Q: What chemical problem does this site pose for a binder?

A: The target, nuclear transport factor 2 from Dictyostelium, presents aromatic and aliphatic side chains on its strands, bordered by loops with acidic and polar residues. A binder has to cover the greasy surface without stranding polar groups away from water. All structures and binding effects here are computed rather than measured, and may be mistaken.

Q: We begin with a 64-residue minibinder.

Target: MQSVDPQVVGVGKQFVEHYYGIFDSNRAGLTQIYQQQTTLTWEGKFLSGADAIVKHIVELPFQQTNRKINSIDCQQTYQPGIMITVTGTLIIDGEAKNQLKFVQVFNLASNNGSFLLINDFFRLVLD

Starting binder: PDLMTMSAKEVKEYARELLKNDPKFRRFVRKNPKEFREFMKSLDSLNKKERFFELVDLLRKVRQ

Modelled complex:
């Protein structure tokens, strides 16, 4: 039976919980996660570097976000690192009627016993 | 385009681009011309959050 290494899955899930914990409690705190070398494509808009990325996220026209995670898939990469795909539903400003499906992809690079966020893709899924 | 942060001008340009390039959007507008006109008229009076949600609502109807 083929399966992903449980440690890879564990690390990826911990990252996702940490990332959305900060995003949904205080988005400005994402300066601790985004690096100078990180790129984000947010709904097709390309952003490079922690300052530009966090500015964009902080300036979104929402007061609060919550989300339900539907799936988290993790794979080890040859970089080496971990690629993570997340699907879920984003709830903006506590209004359950305005649920937005999303997909987000994180690419973490392994660096001296830790992981750094290198690439990030965020898309709303409108159906 | 970044649907979450577009100005009224940017949304109008995006809608024109969709009319040009997206057959499903053209069919929706052809079938619902009054709704589309009301959407376009509303854009200048909406704030960013309101514009975003009105645009999302329109795009969801196009996909129905």
């Amino acid at each position: 039976m083929q399966s992903v290494d449980p440690q890879v899955v564990g690390v990826g899930k911990q990252f996702v919980e940490h990332y959305y914990g900060i995003f949904d409690s205080n988005r400005a705190g994402l300066t601790q996660i985004y690096q100078q070398q990180t790129t984000l494509t947010w709904e097709g808009k390309f952003l490079s570097g922690a300052d530009a990325i966090v500015k964009h996220i902080v300036e979104l026209p929402f007061q609060q976000t919550n989300r339900k995670i539907n799936s988290i898939d993790c794979q080890q990469t040859y970089q080496p690192g971990i690629m993570i795909t997340v699907t879920g539903t984003l709830i903006i400003d506590g209004e359950a009627k305005n649920q937005l499906k999303f997909v987000q992809v994180f690419n973490l690079a392994s660096n001296n016993g830790s992981f750094l966020l290198i690439n990030d893709f965020f898309r709303l899924v409108l159906d | 385009p970044d649907l979450m942060t577009m100005s009224a001008k940017e949304v109008k340009e995006y809608a024109r681009e969709l009319l040009k390039n997206d057959p499903k959007f053209r069919r929706f507008v052809r079938k619902n011309p009054k709704e589309f006109r009301e959407f376009m008229k509303s854009l200048d009076s909406l704030n960013k959050k309101e514009r975003f949600f009105e645009l999302v609502d329109l795009l969801r109807k196009v996909r129905q």

How do they meet?

A: From the binder's N-terminal loop, Met4 lies against target Trp42, Leu60, Phe62, Phe122 and Leu124, while Asp2 hydrogen-bonds to target His56. The binder's fourth helix supplies the rest, including a salt bridge from Lys49 to target Asp93. Each round mutates the parent, meaning the best binder so far.

Q: Round one puts asparagine in place of Phe53 and arginine in place of Val56, both in the fourth helix. What happens?

A: Predicted binding is much weaker. Phe53 rests on target Ile92 and Asn98, and Val56 grazes target Leu100 and Leu126. The variant has no reliable pose. Polar groups may be poorly suited to this largely greasy patch, but the two effects cannot be separated.

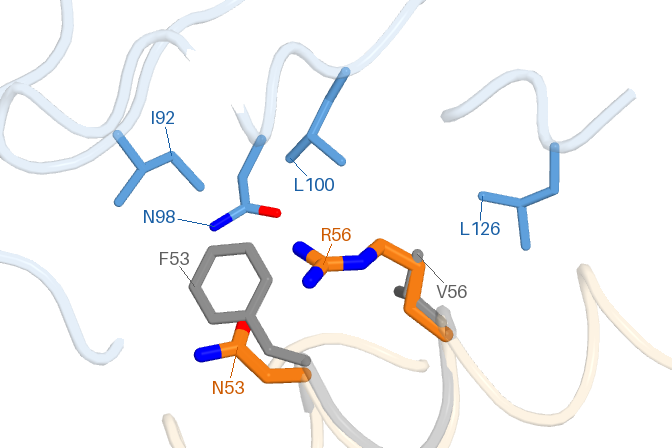
Asparagine in place of Phe53 and arginine in place of Val56 near target Ile92, Asn98, Leu100 and Leu126, with old side chains gray, new ones orange and target residues blue. The close-ups each come from a single predicted structure, whose polar contacts are dashed; only those that persist from model to model count as bonds in the text.

Q: What about leucine in place of Arg60, further along that helix?

A: This is expected to reduce affinity. Arg60 donates a hydrogen bond to the backbone of target Gln99. Leucine's side chain cannot, which may explain the loss, although the variant's placement is too uncertain to show new contacts.

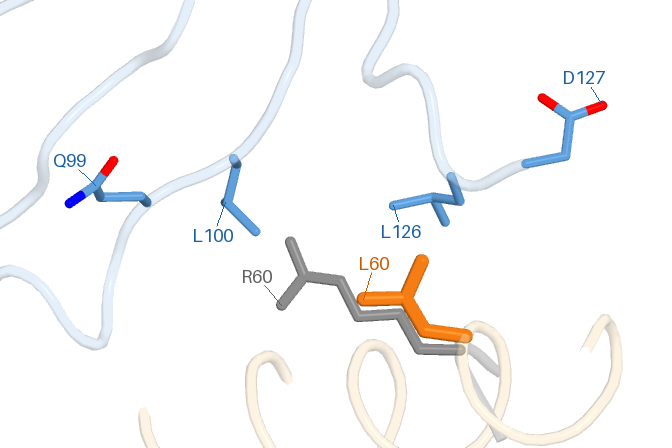
Leucine in place of Arg60, near target Gln99, Leu100 and Leu126.

Q: And isoleucine in place of Leu3, with asparagine in place of Arg60?

A: The pair is predicted to bind more weakly. Leu3 only brushes target Glu43 and Leu126, and no dependable arrangement emerges for the variant. Asparagine can donate hydrogen bonds but may be too short to reach target Gln99.

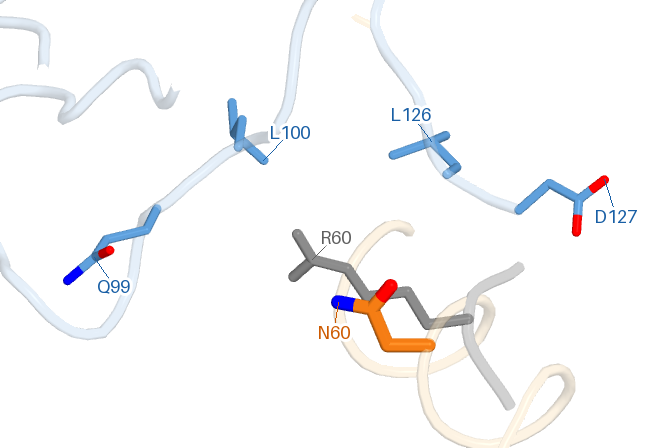
Asparagine in place of Arg60, beside target Gln99, Leu126 and Asp127.

Q: Round four has asparagine in place of Pro1 and methionine in place of Arg60. How does it fare?

A: Predicted affinity decreases, and the pose is again uncertain. Pro1 makes only glancing contact with target Glu43. Methionine is long and flexible like arginine but has no side-chain donor for target Gln99, a plausible cause that this pair does not isolate.

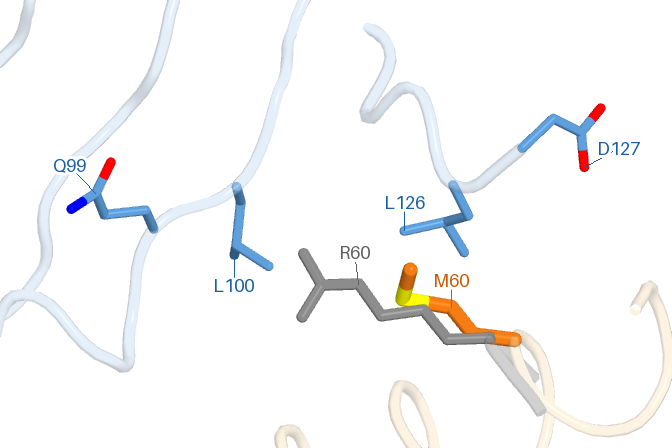
Methionine in place of Arg60, near target Gln99, Leu100 and Leu126.

Q: Next is isoleucine in place of Leu3 with phenylalanine in place of Leu59.

A: Predicted binding is about the same, so the parent stays. Ile3 adds a light touch on target Leu124. Leu59 sits snugly against target Leu126, whereas the larger, flat ring only skims it.

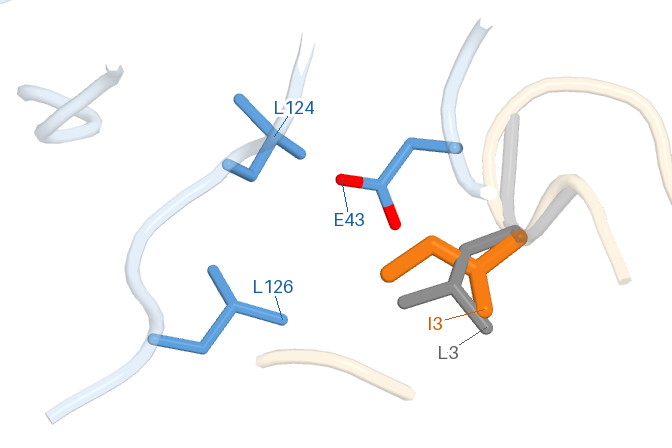
Isoleucine in place of Leu3, with target Glu43, Leu124 and Leu126.

Q: And isoleucine in place of Leu3 alone?

A: Predicted binding is stronger, and this becomes the parent. Ile3 keeps the light contacts with target Glu43 and Leu126 and adds Leu124, while binder Met4 loses its packing on target Leu60 and Phe122. The branched side chain may fit this edge better, though the contacts explain little. The comparison also suggests that Phe59 cancels the gain in round five.

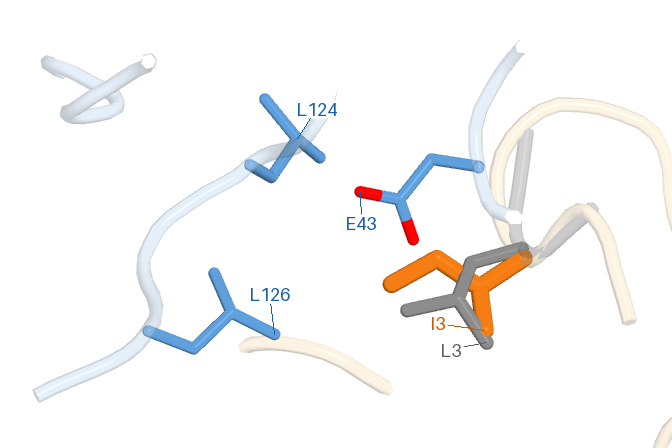
Isoleucine in place of Leu3, near target Glu43, Leu124 and Leu126.

Q: What follows from asparagine in place of Thr5, in the N-terminal loop, and isoleucine in place of Arg60?

A: Together they are expected to reduce affinity. Thr5 grazes target His56, Leu60 and Pro61; Asn5 grazes Glu59 and Pro61. Ile60 trades the hydrogen bond to target Gln99 for packing on Leu126. Binder Lys49 gains contact with target Phe62, but binder Asp2 loses its hold on target Glu43 and His56. The lost hydrogen bonds may outweigh the added packing.

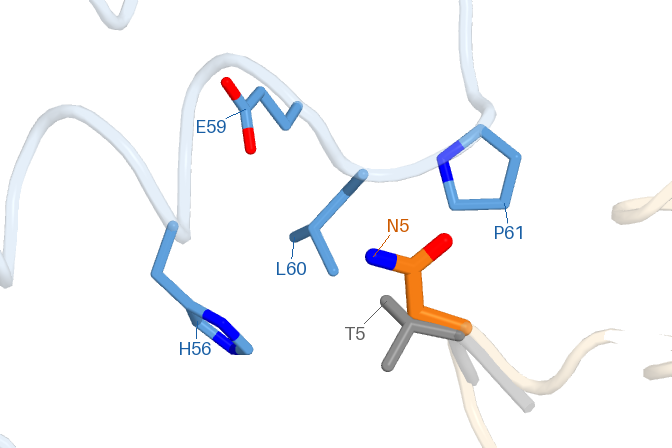
Asparagine in place of Thr5, among target His56, Glu59, Leu60 and Pro61.

Q: Round eight combines isoleucine in place of Arg60 with tyrosine in place of Arg63, near the C terminus.

A: Predicted affinity decreases sharply. The arginines hydrogen-bond to the backbone at target Gln99 and Leu126, respectively, and both bonds disappear. Ile60 leans on target Leu126, but Tyr63 scarcely reaches target Asp127. Removing both positive charges near the target's acidic end may also hurt.

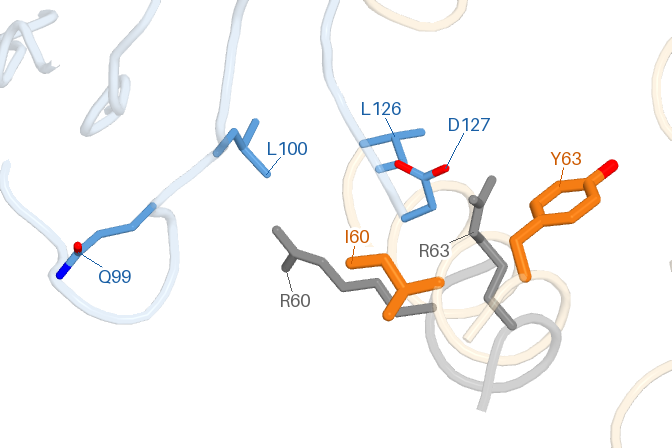
Isoleucine in place of Arg60 and tyrosine in place of Arg63, near target Gln99, Leu126 and Asp127.

Q: What does arginine in place of Lys24, in the second helix, do?

A: Predicted affinity is essentially unchanged, and the parent is kept. Neither residue makes lasting contact with the target, and the charge is conserved.

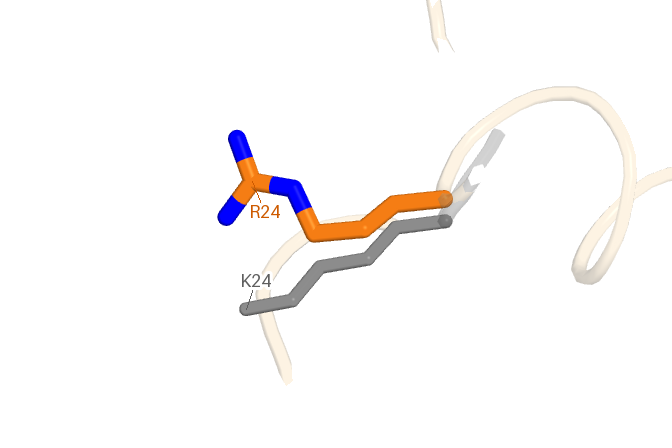
Arginine in place of Lys24, with no target residue near enough to draw.

Q: How about leucine in place of Phe53 with tyrosine in place of Arg63?

A: This variant is predicted to bind more weakly. Leu53 retains the ring's contact with target Asn98 but not Ile92. Tyr63 again gives up the backbone hydrogen bond to target Leu126 for a faint touch on Asp127. Either mutation could contribute.

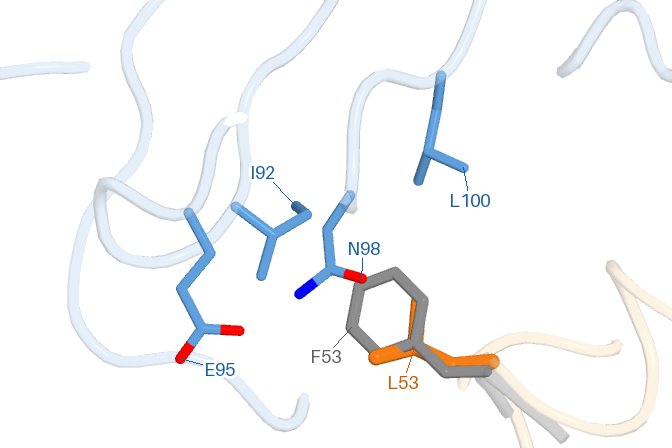
Leucine in place of Phe53, near target Ile92, Asn98 and Leu100.

Q: And isoleucine in place of Arg60 by itself?

A: Predicted binding is weaker. The hydrogen bond to target Gln99 goes, and Ile60 only brushes target Leu126 and Asp127, apparently too little compensation in this parent. The steeper fall in round eight suggests that Tyr63 adds a penalty of its own.

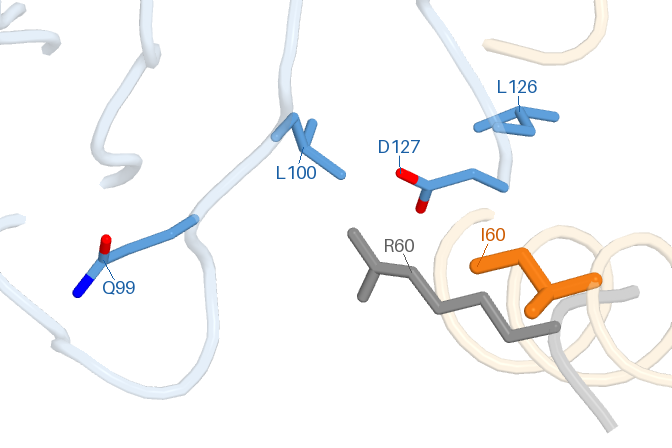
Isoleucine in place of Arg60, beside target Gln99, Leu126 and Asp127.

Q: Round twelve puts lysine in place of Ser45, in the third helix.

A: The variant is predicted to bind about as tightly as the parent, which stays. Neither side chain steadily engages the target, so the added charge presumably has little to act on.

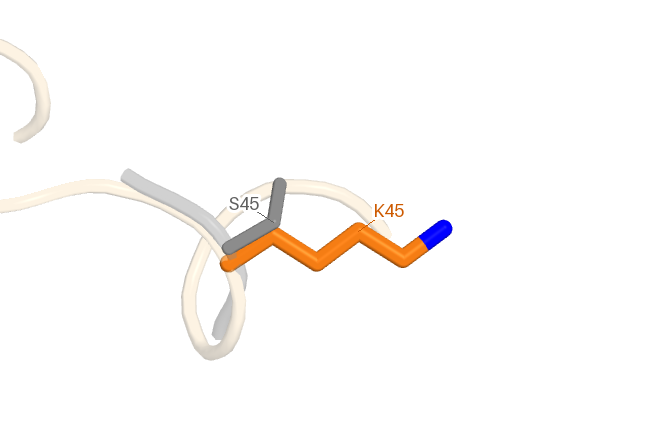
Lysine in place of Ser45, too far from the target for any of its residues to appear.

Q: What about alanine in place of Lys48 and methionine in place of Phe52, both in the fourth helix?

A: The pair is expected to enhance affinity, and both carry forward. Lys48 lies against target Pro61, which alanine only grazes. Phe52 presses on target Phe62, Leu100 and Leu124, while Met52 lightly meets Pro61, Phe62 and Leu100. Binder Met4 gains packing on target Glu43, and binder Arg63 loses its backbone hydrogen bond. These mostly lighter contacts do not explain the gain. Less bulk might let the helix settle better, but neither mutation can be credited alone.

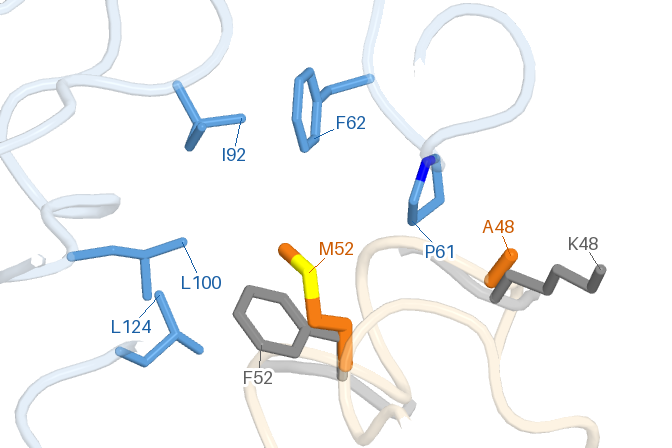
Alanine in place of Lys48 and methionine in place of Phe52, near target Pro61, Phe62, Leu100 and Leu124.

Q: Then leucine in place of Met4, in the N-terminal loop?

A: Predicted binding is far weaker. Met4 nestles against target Trp42, Glu43, Phe62 and Leu124, while leucine holds only Trp42 and Leu124. Both are hydrophobic, so the reach and flexibility of methionine's unbranched chain probably matter here.

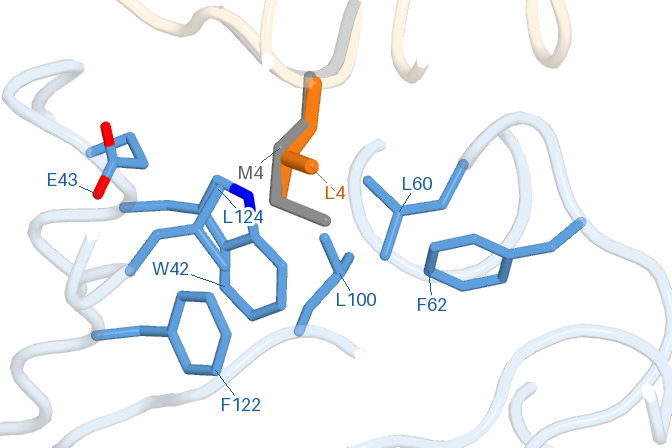
Leucine in place of Met4, among target Trp42, Glu43, Phe62 and Leu124.

Q: Round fifteen pairs leucine in place of Phe53 with isoleucine in place of Arg60.

A: Predicted affinity increases, making this the new parent. Phe53 covers target Ile92, Asn98 and Leu100; Leu53 keeps only Asn98. Ile60 exchanges the bond to target Gln99 for packing on Leu126. Binder Met52 now sits firmly on target Pro61 and Phe62, while binder Met4 releases Phe62. Both mutations appear earlier in weaker variants, so the benefit seems to depend on their pairing or on the Ala48 and Met52 background, perhaps through a reseating of the helix.

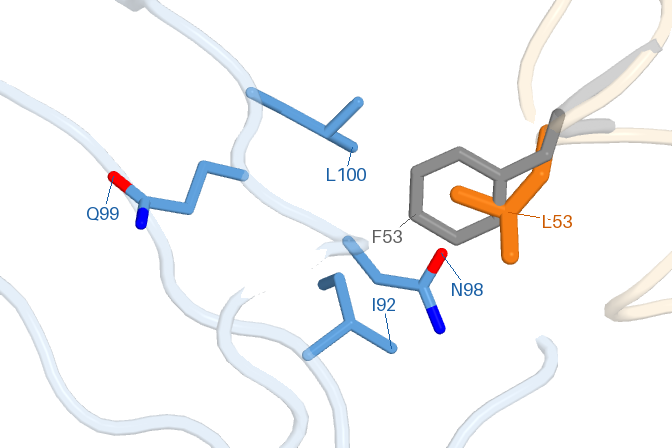
Leucine in place of Phe53, beside target Ile92, Asn98 and Leu100.

Q: What happens with glutamine in place of Leu53?

A: It is expected to reduce affinity greatly. Leu53 rests on target Asn98, whereas the glutamine variant cannot be placed with confidence. Together with the asparagine in round one, this suggests that the position needs a nonpolar side chain despite its polar neighbor.

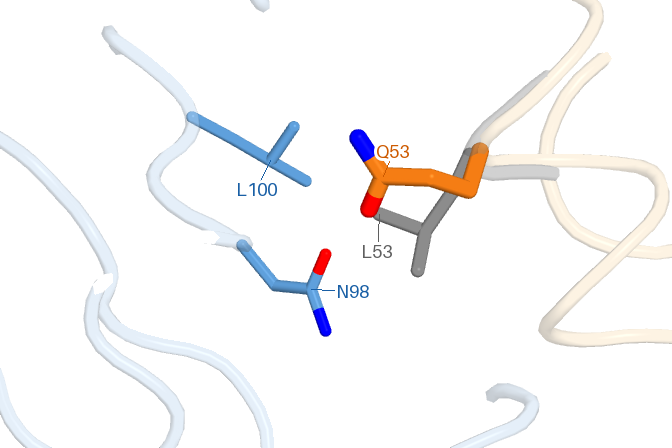
Glutamine in place of Leu53, laid onto the parent's pose near target Asn98 and Leu100.

Q: And isoleucine in place of Thr5?

A: That variant is predicted to bind much more weakly. Both residues skim target His56, Leu60 and Pro61, so the local contacts do not account for it. Elsewhere, binder Lys49 loses a salt bridge to target Glu95. Threonine's small size or hydroxyl may help shape the loop.

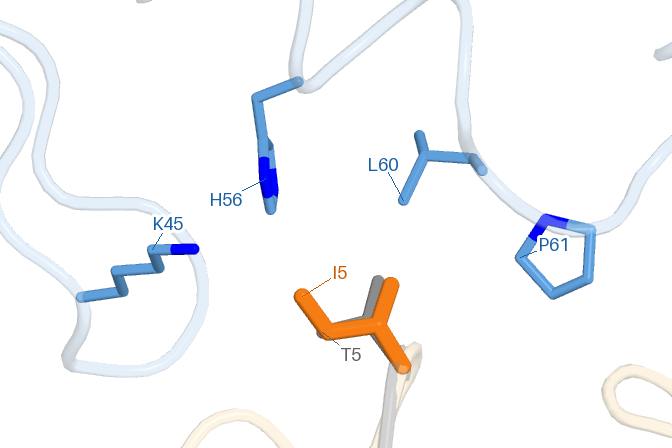
Isoleucine in place of Thr5, near target His56, Leu60 and Pro61.

Q: Which design is best overall?

A: The one from round fifteen, carrying Ile3, Ala48, Met52, Leu53 and Ile60. Its predicted binding is much stronger than the starting binder's, and its interface is modelled with confidence.

Final binder: PDIMTMSAKEVKEYARELLKNDPKFRRFVRKNPKEFREFMKSLDSLNAKERMLELVDLLIKVRQ

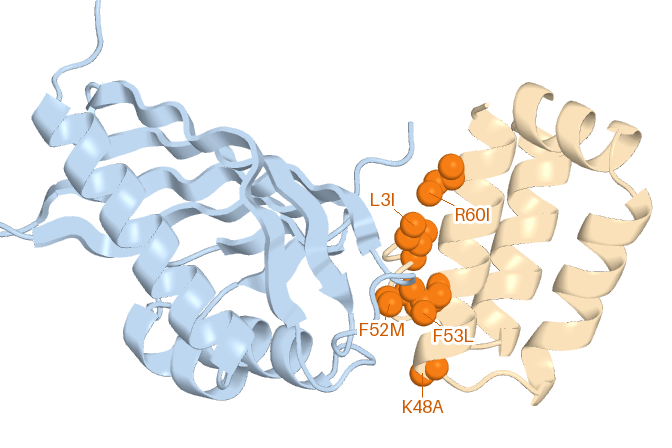
The whole final complex, with the target pale blue, the binder pale orange and side chains that differ from the start as orange spheres.

Q: So what does this target want from a binder?

A: In the binder's loop, the predictions favor a flexible Met4 against target Trp42, Glu43 and Leu124, with a branched Ile3 also on Leu124. Asp2 supplies a hydrogen bond to target His56, and Thr5 is best retained.

Along the fourth helix, they favor moderately sized hydrophobic side chains in combination: Met52 on target Pro61 and Phe62, alongside a small Ala48; Leu53 on target Asn98; and Leu59 and Ile60 on target Leu126, which binder Arg63 also touches. Positively charged Lys49 pairs with target Asp93 and Glu95.

They disfavor leucine at binder position 4, isoleucine at 5, polar amides at 53 and aromatic rings at 59 or 63. Giving up Arg60's hydrogen bond is favored only in company with Ala48, Met52 and Leu53.